# Nanobody variants against a Dactylosporangium START domain protein

The target was the coenzyme Q-binding protein COQ10 START domain-containing protein from Dactylosporangium.

Target sequence: MIIVQDAVRVGVPAASAYAHLVRFDEYPRFMSGVLGCTPVDDAAAHLTLDVGGCRVELDAVIADTDPDAYVHWDAATLSESFWLQETAGHTDVTAVLRLDQHSVRLYDDLPEDVLRRRLRMDLKGFRRLCEESGDAR

Starting nanobody sequence, numbered sequentially along the chain: EVKLVESGGGLVQPGGSLRLSCAASGFTFTKYIMGWYRQTPGKQRDLVADIVSRGYTFYGDSVKGRFTISRDNTKNTVYLQMNSLKPEDTAVYYCAAHSMRNPNLIYWGQGTQVTVSS

This is the structural model for those sequences.
Amino acid sequence: MIIVQDAVRVGVPAASAYAHLVRFDEYPRFMSGVLGCTPVDDAAAHLTLDVGGCRVELDAVIADTDPDAYVHWDAATLSESFWLQETAGHTDVTAVLRLDQHSVRLYDDLPEDVLRRRLRMDLKGFRRLCEESGDAR
Amino acid sequence: EVKLVESGGGLVQPGGSLRLSCAASGFTFTKYIMGWYRQTPGKQRDLVADIVSRGYTFYGDSVKGRFTISRDNTKNTVYLQMNSLKPEDTAVYYCAAHSMRNPNLIYWGQGTQVTVSS
């Protein structure tokens, strides 16, 4: 099992960042490893991901939330938690990604540092998404 | 005052079962991710299982299929049903409450000993 954590500070209030995270149809706009996303509804989707050169298909759901503060999505072998802490009109976004590599043989040789680098890229993409679309303009 | 009180630990033979309970007070239970961790001497605490407020669960690889975490939000209690116990499950088991508002805020119980021995 691999667990990786990273954080980014985004130039929007927590409510703006939260609004993006509760909609799976927006995840392809900031996650670079999303090859396909077929929405079931706003809170659930079938995802096709590229994780370290391996294609993975997942049925993902927004599994728990606390408005403006927390989002957790789950897809059995993969899950991610986001914490949102607002200070001075900016939001610290902390993400924890959990991958059960032994339940899915496709990940057996995936180095943890590869997963950490992808999480970092996704958080930078999330900051760009928020700052380009989360303001009042 | 935050309190997490574990119970249900003890000595059991391999293949046996135990049910741990953790009674929580001093915080809004439904705003916390509840979990069980375990620790053997000389090692770090390992996540056994956690459960979000809405009931979605996560299990460590070594316990998946044998252990079941559950929570009762009306009783502010989290449970760990441990079946098919093995000697390697021997550890101190800790109840934990992880804030949905602050990723660095975790409350811990005092721990309960589980010993699996033939």
């Amino acid at each position: 099992m691999i667990i990786v954590q990273d954080a980014v500070r985004v130039g929007v209030p927590a409510a703006s960042a939260y609004a993006h995270l509760v909609r799976f149809d927006e995840y392809p706009r900031f996650m670079s490893g999303v090859l396909g996303c077929t929405p079931v509804d706003d809170a659930a989707a079938h995802l096709t991901l590229d994780v370290g050169g391996c294609r993975v298909e997942l049925d993902a759901v927004i599994a728990d939330t606390d408005p403006d503060a927390y989002v957790h999505w789950d897809a059995a072998t993969l899950s991610e938690s986001f914490w949102l802490q607002e200070t001075a009109g900016h939001t610290d976004v902390t993400a924890v990604l959990r991958l059960d590599q032994h339940s899915v043989r496709l990940y057996d040789d995936l180095p943890e540092d590869v997963l950490r680098r992808r999480l970092r890229m996704d958080l930078k993409g999330f900051r760009r998404l928020c700052e380009e679309s989360g303001d009042a303009r | 005052e935050v309190k997490l009180v574990e119970s249900g630990g003890g000595l059991v033979q391999p293949g046996g079962s135990l049910r741990l309970s953790c009674a929580a007070s001093g915080f809004t239970f439904t705003k916390y991710i509840m979990g069980w961790y375990r620790q053997t001497p000389g090692k770090q605490r390992d996540l056994v299982a956690d459960i979000v407020s809405r009931g979605y669960t996560f299990y460590g690889d070594s316990v998946k299929g044998r252990f079941t975490i559950s929570r009762d939000n009306t009783k502010n209690t989290v449970y760990l049903q441990m079946n098919s116990l093995k000697p390697e499950d021997t550890a101190v088991y800790y109840c934990a409450a992880h804030s949905m508002r602050n990723p660095n805020l975790i409350y811990w119980g005092q721990g309960t000993q589980v010993t699996v021995s033939s």

All structures and binding outcomes described here came from computational prediction rather than measurement.

## 1. F58->S

With F58->S engineered into CDR2, the nanobody was predicted to be a far tighter partner for the target. The phenylalanine ring had rested against target M1 and R98. Serine formed a hydrogen bond with R98 instead, and binder D61, in the framework, gained contact with target H102. Removing the bulky ring may have let this side of the nanobody settle more comfortably. This design became the parent sequence.

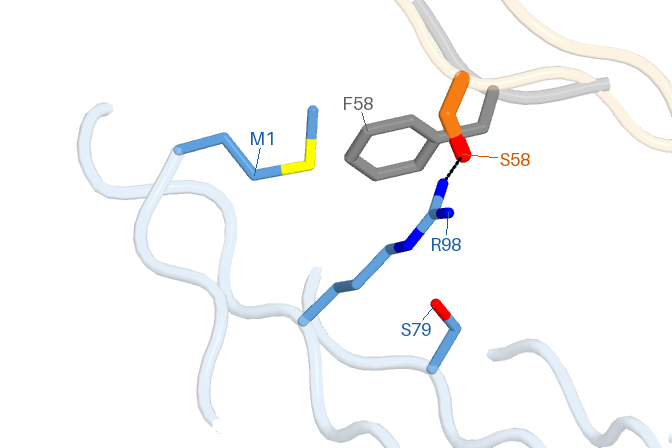
F58->S near target M1, S79 and R98, with the old side chain in gray, the new one in orange and target residues in blue. The close-ups each come from a single predicted structure, whose polar contacts are dashed; some don't hold up in repeat predictions, and the text doesn't count them.

## 2. K31->H and R101->M

According to the prediction, the variant combining K31->H in CDR1 with R101->M in CDR3 bound far worse than the parent sequence. Both original residues had formed salt bridges with target D66, and R101 had also lain against target A69. The variant could not be placed reliably on the target. Loss of positive charge around D66 was a likely cause, although neither mutation was tested alone. Both were dropped.

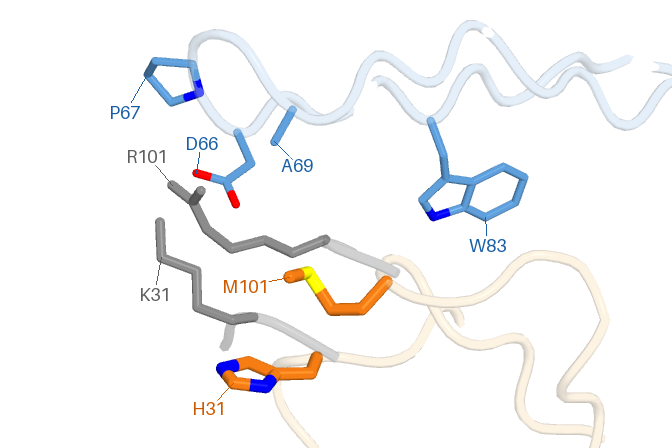
K31->H and R101->M beside target D66, P67, A69 and W83.

## 3. S58->G

The S58->G mutation in CDR2 was expected to leave the nanobody about as able to bind as before. Glycine gave up the hydrogen bond to target R98 and made no lasting contact of its own. Since the hydroxyl appeared dispensable, the earlier gain at this position probably came from removing the phenylalanine. The parent sequence kept serine.

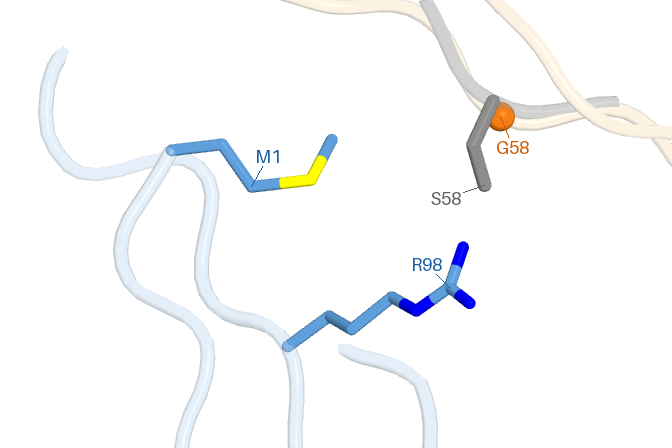
S58->G with target M1 and R98.

## 4. S53->N

When S53->N was introduced into CDR2, the modelled strength of binding was essentially unchanged. Serine and asparagine each made a backbone hydrogen bond with target D64. An interaction through the main chain need not depend on the side chain, which may explain why either small polar residue served. Serine was retained.

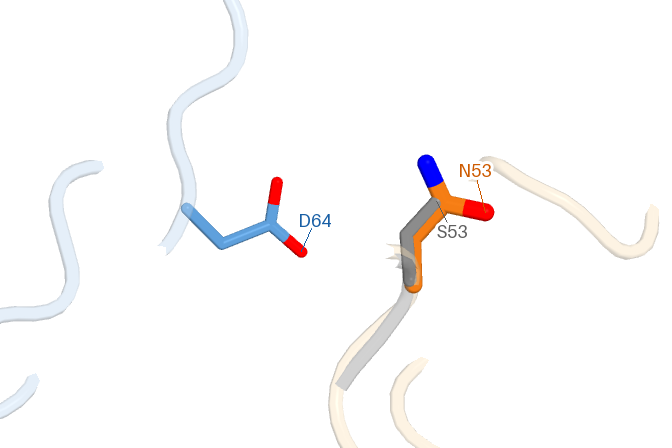
S53->N next to target D64.

## 5. R54->K

The R54->K variant, also in CDR2, was computed to bind much like the parent sequence. Arginine had lain against target A63 and D64, made both a backbone hydrogen bond and a salt bridge with D64, and hydrogen-bonded to target T65. Lysine kept only the backbone bond and the packing at D64. The additional contacts of arginine therefore seemed to contribute little. The mutation was not carried forward.

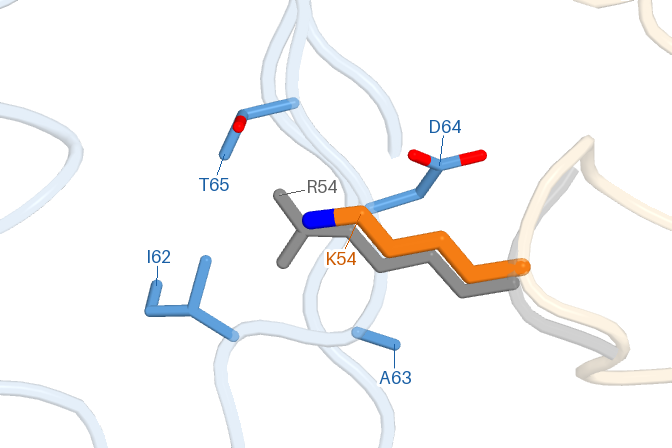
R54->K alongside target I62, A63, D64 and T65.

## 6. R54->I

At the same position, R54->I was predicted to leave the nanobody far less able to bind. Isoleucine still touched target A63 and D64 but lost all the polar interactions of arginine, including the backbone bond that lysine had preserved. A new hydrogen bond from binder S53 to D64 did not compensate. A hydrophobic side chain branched close to the backbone may have been awkward beside this acidic stretch of strand. Arginine stayed.

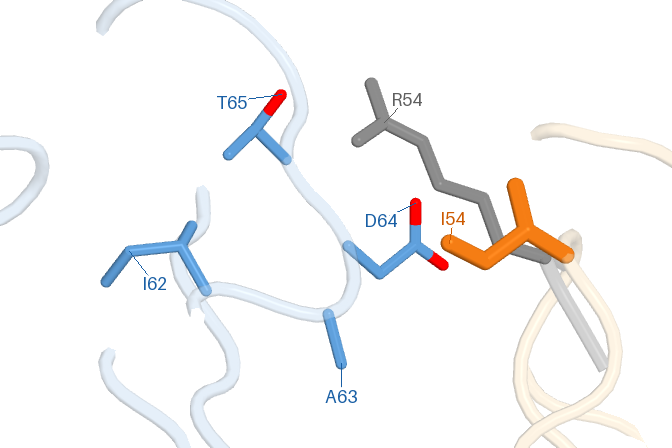
R54->I beside the target strand from I62 to T65.

## 7. I33->N and Y59->Q

With I33->N in CDR1 and Y59->Q in CDR2, the nanobody was modelled as a far looser partner. No dependable binding arrangement emerged. In the parent sequence, I33 had pressed against the ring of target Y70, whereas Y59 had only grazed target M1. Placing a polar amide at a hydrophobic contact was a plausible source of harm, but the effect of losing Y59 could not be separated from it. Neither mutation was kept.

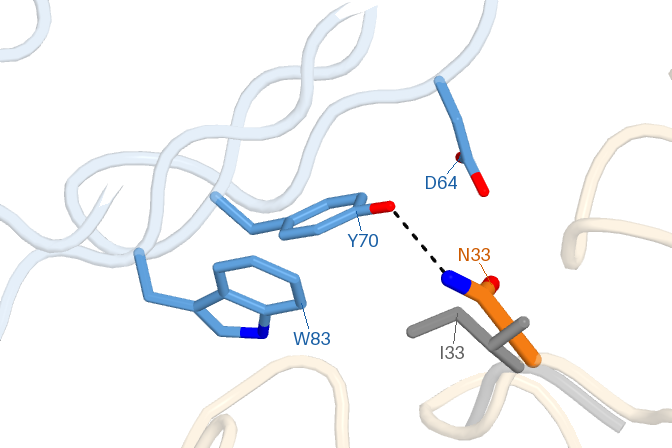
I33->N with target D64, Y70 and W83.

## 8. M100->W

The M100->W variant in CDR3 bound far worse than the parent sequence in the prediction. Methionine had fitted against target D66 and Y70, while the tryptophan variant had no well-defined position on the target. The large, rigid indole probably could not occupy a space that accommodated a flexible, unbranched chain. The design was set aside.

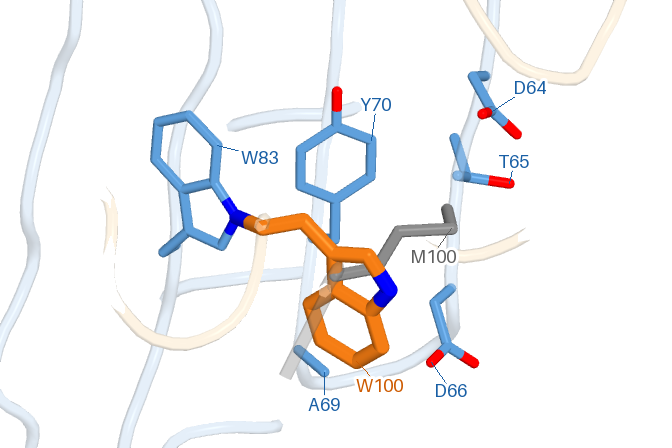
M100->W among target D64, T65, D66, A69, Y70 and W83.

## 9. Y56->L

The CDR2 mutation Y56->L was expected to make the nanobody much less able to bind. Tyrosine had spanned target V61, A63 and D74, and with leucine the geometry of the complex became uncertain. A broad ring with a polar tip appeared suited to this partly hydrophobic, partly acidic surface, which the shorter leucine presumably could not cover. Tyrosine remained in the parent sequence.

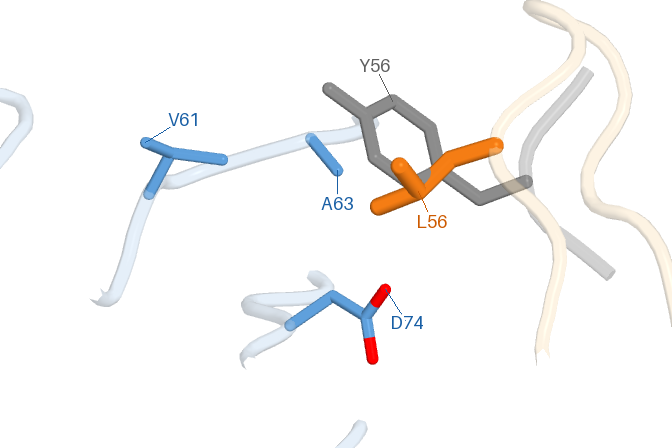
Y56->L facing target V61, A63 and D74.

## 10. I33->V

Engineering I33->V into CDR1 gave the target a looser predicted partner. Isoleucine had sat firmly against target Y70, but valine, shorter by one carbon, scarcely reached it. Because both residues are hydrophobic and similarly branched, the result suggested that reach mattered at this contact. The mutation was discarded.

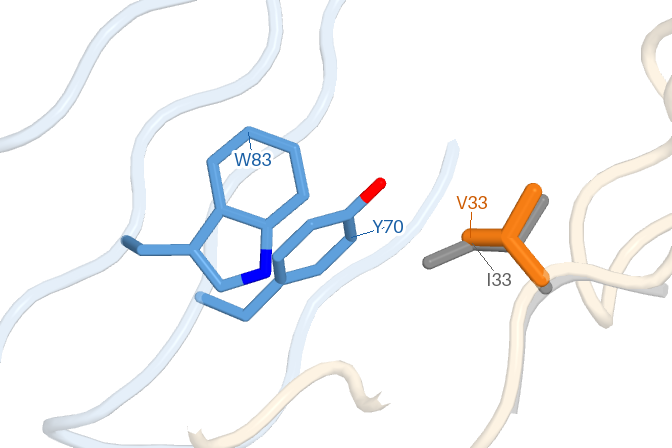
I33->V near target Y70 and W83.

## 11. M100->K

According to the prediction, the CDR3 variant M100->K bound better than the parent sequence. Lysine preserved the packing against target D66 and Y70 and added a salt bridge with target D64. Its slender chain apparently filled the role of methionine while bringing a positive charge to an acidic patch.

Nearby contacts also shifted. Binder S53 gained a hydrogen bond to D64, binder R54 lost its backbone bond to that residue, and binder K31 no longer packed against D66. This design became the new parent sequence, carrying F58->S and M100->K.

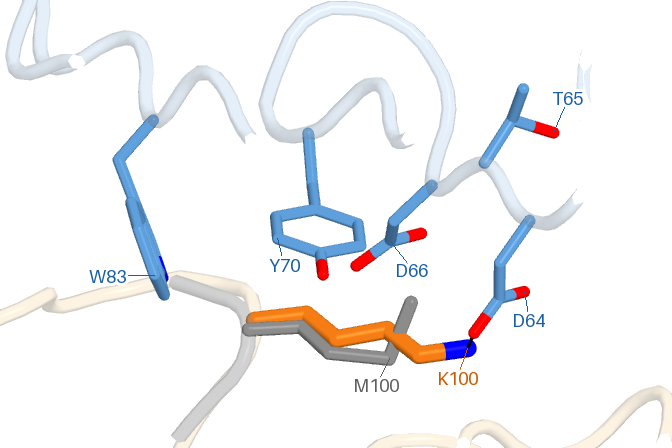
M100->K among target D64, T65, D66, Y70 and W83.

## 12. D50->S and Y56->M

Together, the CDR2 mutations D50->S and Y56->M were computed to leave the nanobody far less able to bind. Serine lost the salt bridge that D50 had made with target R98. Methionine still reached target D74 but no longer covered V61 or A63.

The losses extended along the loop: binder V52 parted from target H72, binder S53 lost its backbone bond to target D64, and binder S58 lost its hydrogen bond to R98. This suggested that CDR2 as a whole was less well seated, though the share due to each mutation was unknown. Both were rejected.

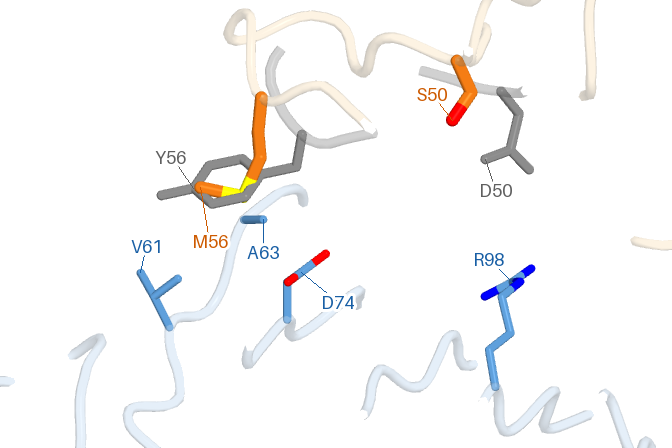
D50->S and Y56->M with target V61, A63, D74 and R98.

## 13. Y56->K

With Y56->K in CDR2, the nanobody was predicted to be a much weaker partner. The variant found no reliable placement, so its contacts could not be compared with those of tyrosine at target V61, A63 and D74. Lysine could in principle have paired with D74, but charge was apparently no substitute for the flat aromatic surface, in keeping with the leucine and methionine designs. The parent sequence was unchanged.

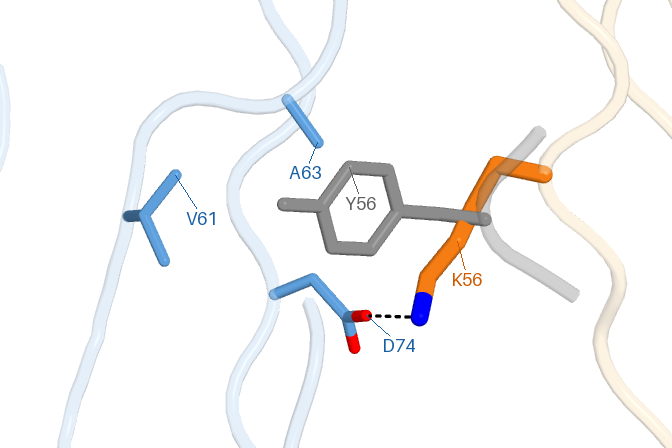
Y56->K opposite target V61, A63 and D74.

## 14. T57->A and H98->Q

The variant carrying T57->A in CDR2 and H98->Q in CDR3 was modelled as binding better than the parent sequence. Threonine had only brushed target D74, and alanine made no persistent contact. Glutamine lay against target W83, as histidine had, while binder P103 lost its contact with target Q85. These changes did not explain the gain, and neither mutation could be credited alone. Both entered the parent sequence.

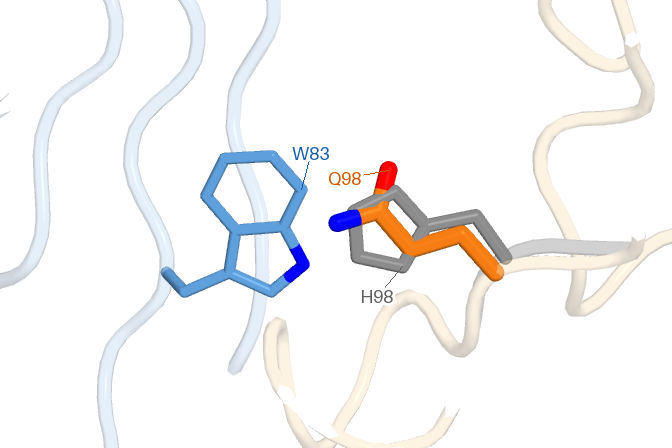
H98->Q against target W83.

## 15. R54->G

The CDR2 mutation R54->G was expected to leave the nanobody about equally able to bind. In this parent sequence arginine only skimmed target I62, A63 and D64, and glycine stayed in similarly faint contact with A63 and D64. The side chain thus seemed unnecessary. The earlier isoleucine penalty may have reflected an unsuitable shape more than a missing charge, although it arose in a different parent sequence. Arginine was kept.

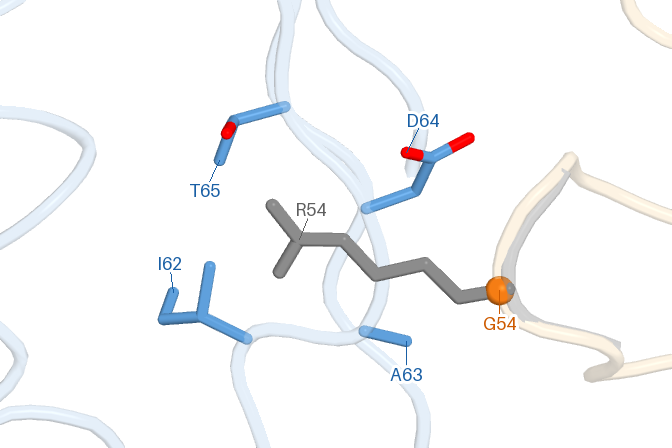
R54->G alongside target I62, A63, D64 and T65.

## The preferred design and the target's requirements

Design 14 was the best of the series. It carried T57->A, F58->S, H98->Q and M100->K, had a confidently modelled interface, and was predicted to bind far better than the starting nanobody.

Final sequence: EVKLVESGGGLVQPGGSLRLSCAASGFTFTKYIMGWYRQTPGKQRDLVADIVSRGYASYGDSVKGRFTISRDNTKNTVYLQMNSLKPEDTAVYYCAAQSKRNPNLIYWGQGTQVTVSS

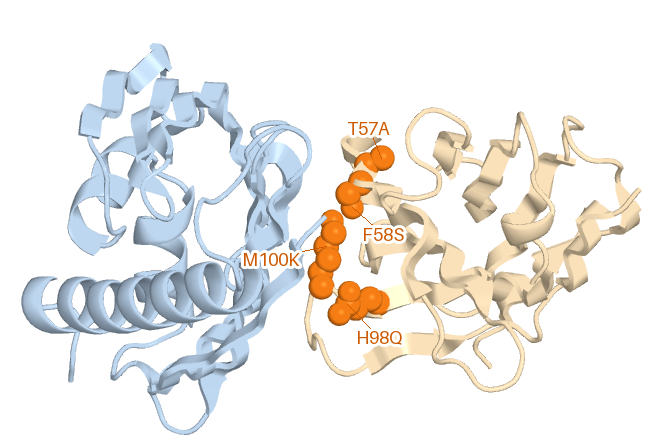
The whole final complex, with the target in pale blue, the binder in pale orange and side chains that differ from the start as orange spheres.

The predictions favored positive charge facing target D64 and D66, supplied by binder K31, K100 and R101. They also favored closely matched packing: isoleucine at binder position 33 against target Y70, a long, flexible chain at position 100, and tyrosine at position 56 across target V61, A63 and D74. Near target R98, the preferred arrangement had a small residue at binder position 58 and retained the salt bridge from binder D50, whose contribution was never isolated.

The favored interface also included binder Q98, S99 and P103 around target W83, binder V52 against target D64 and H72, and framework D61 and K64 near target M1 and the D100 to H102 loop. Their individual importance was not established. Binder position 53 tolerated asparagine, and position 54 tolerated lysine or glycine.

The predictions argued against phenylalanine at binder position 58, tryptophan at 100, isoleucine at 54, shortening I33, replacing the Y56 ring with an aliphatic or basic chain, and removing the charges of K31 and R101 together.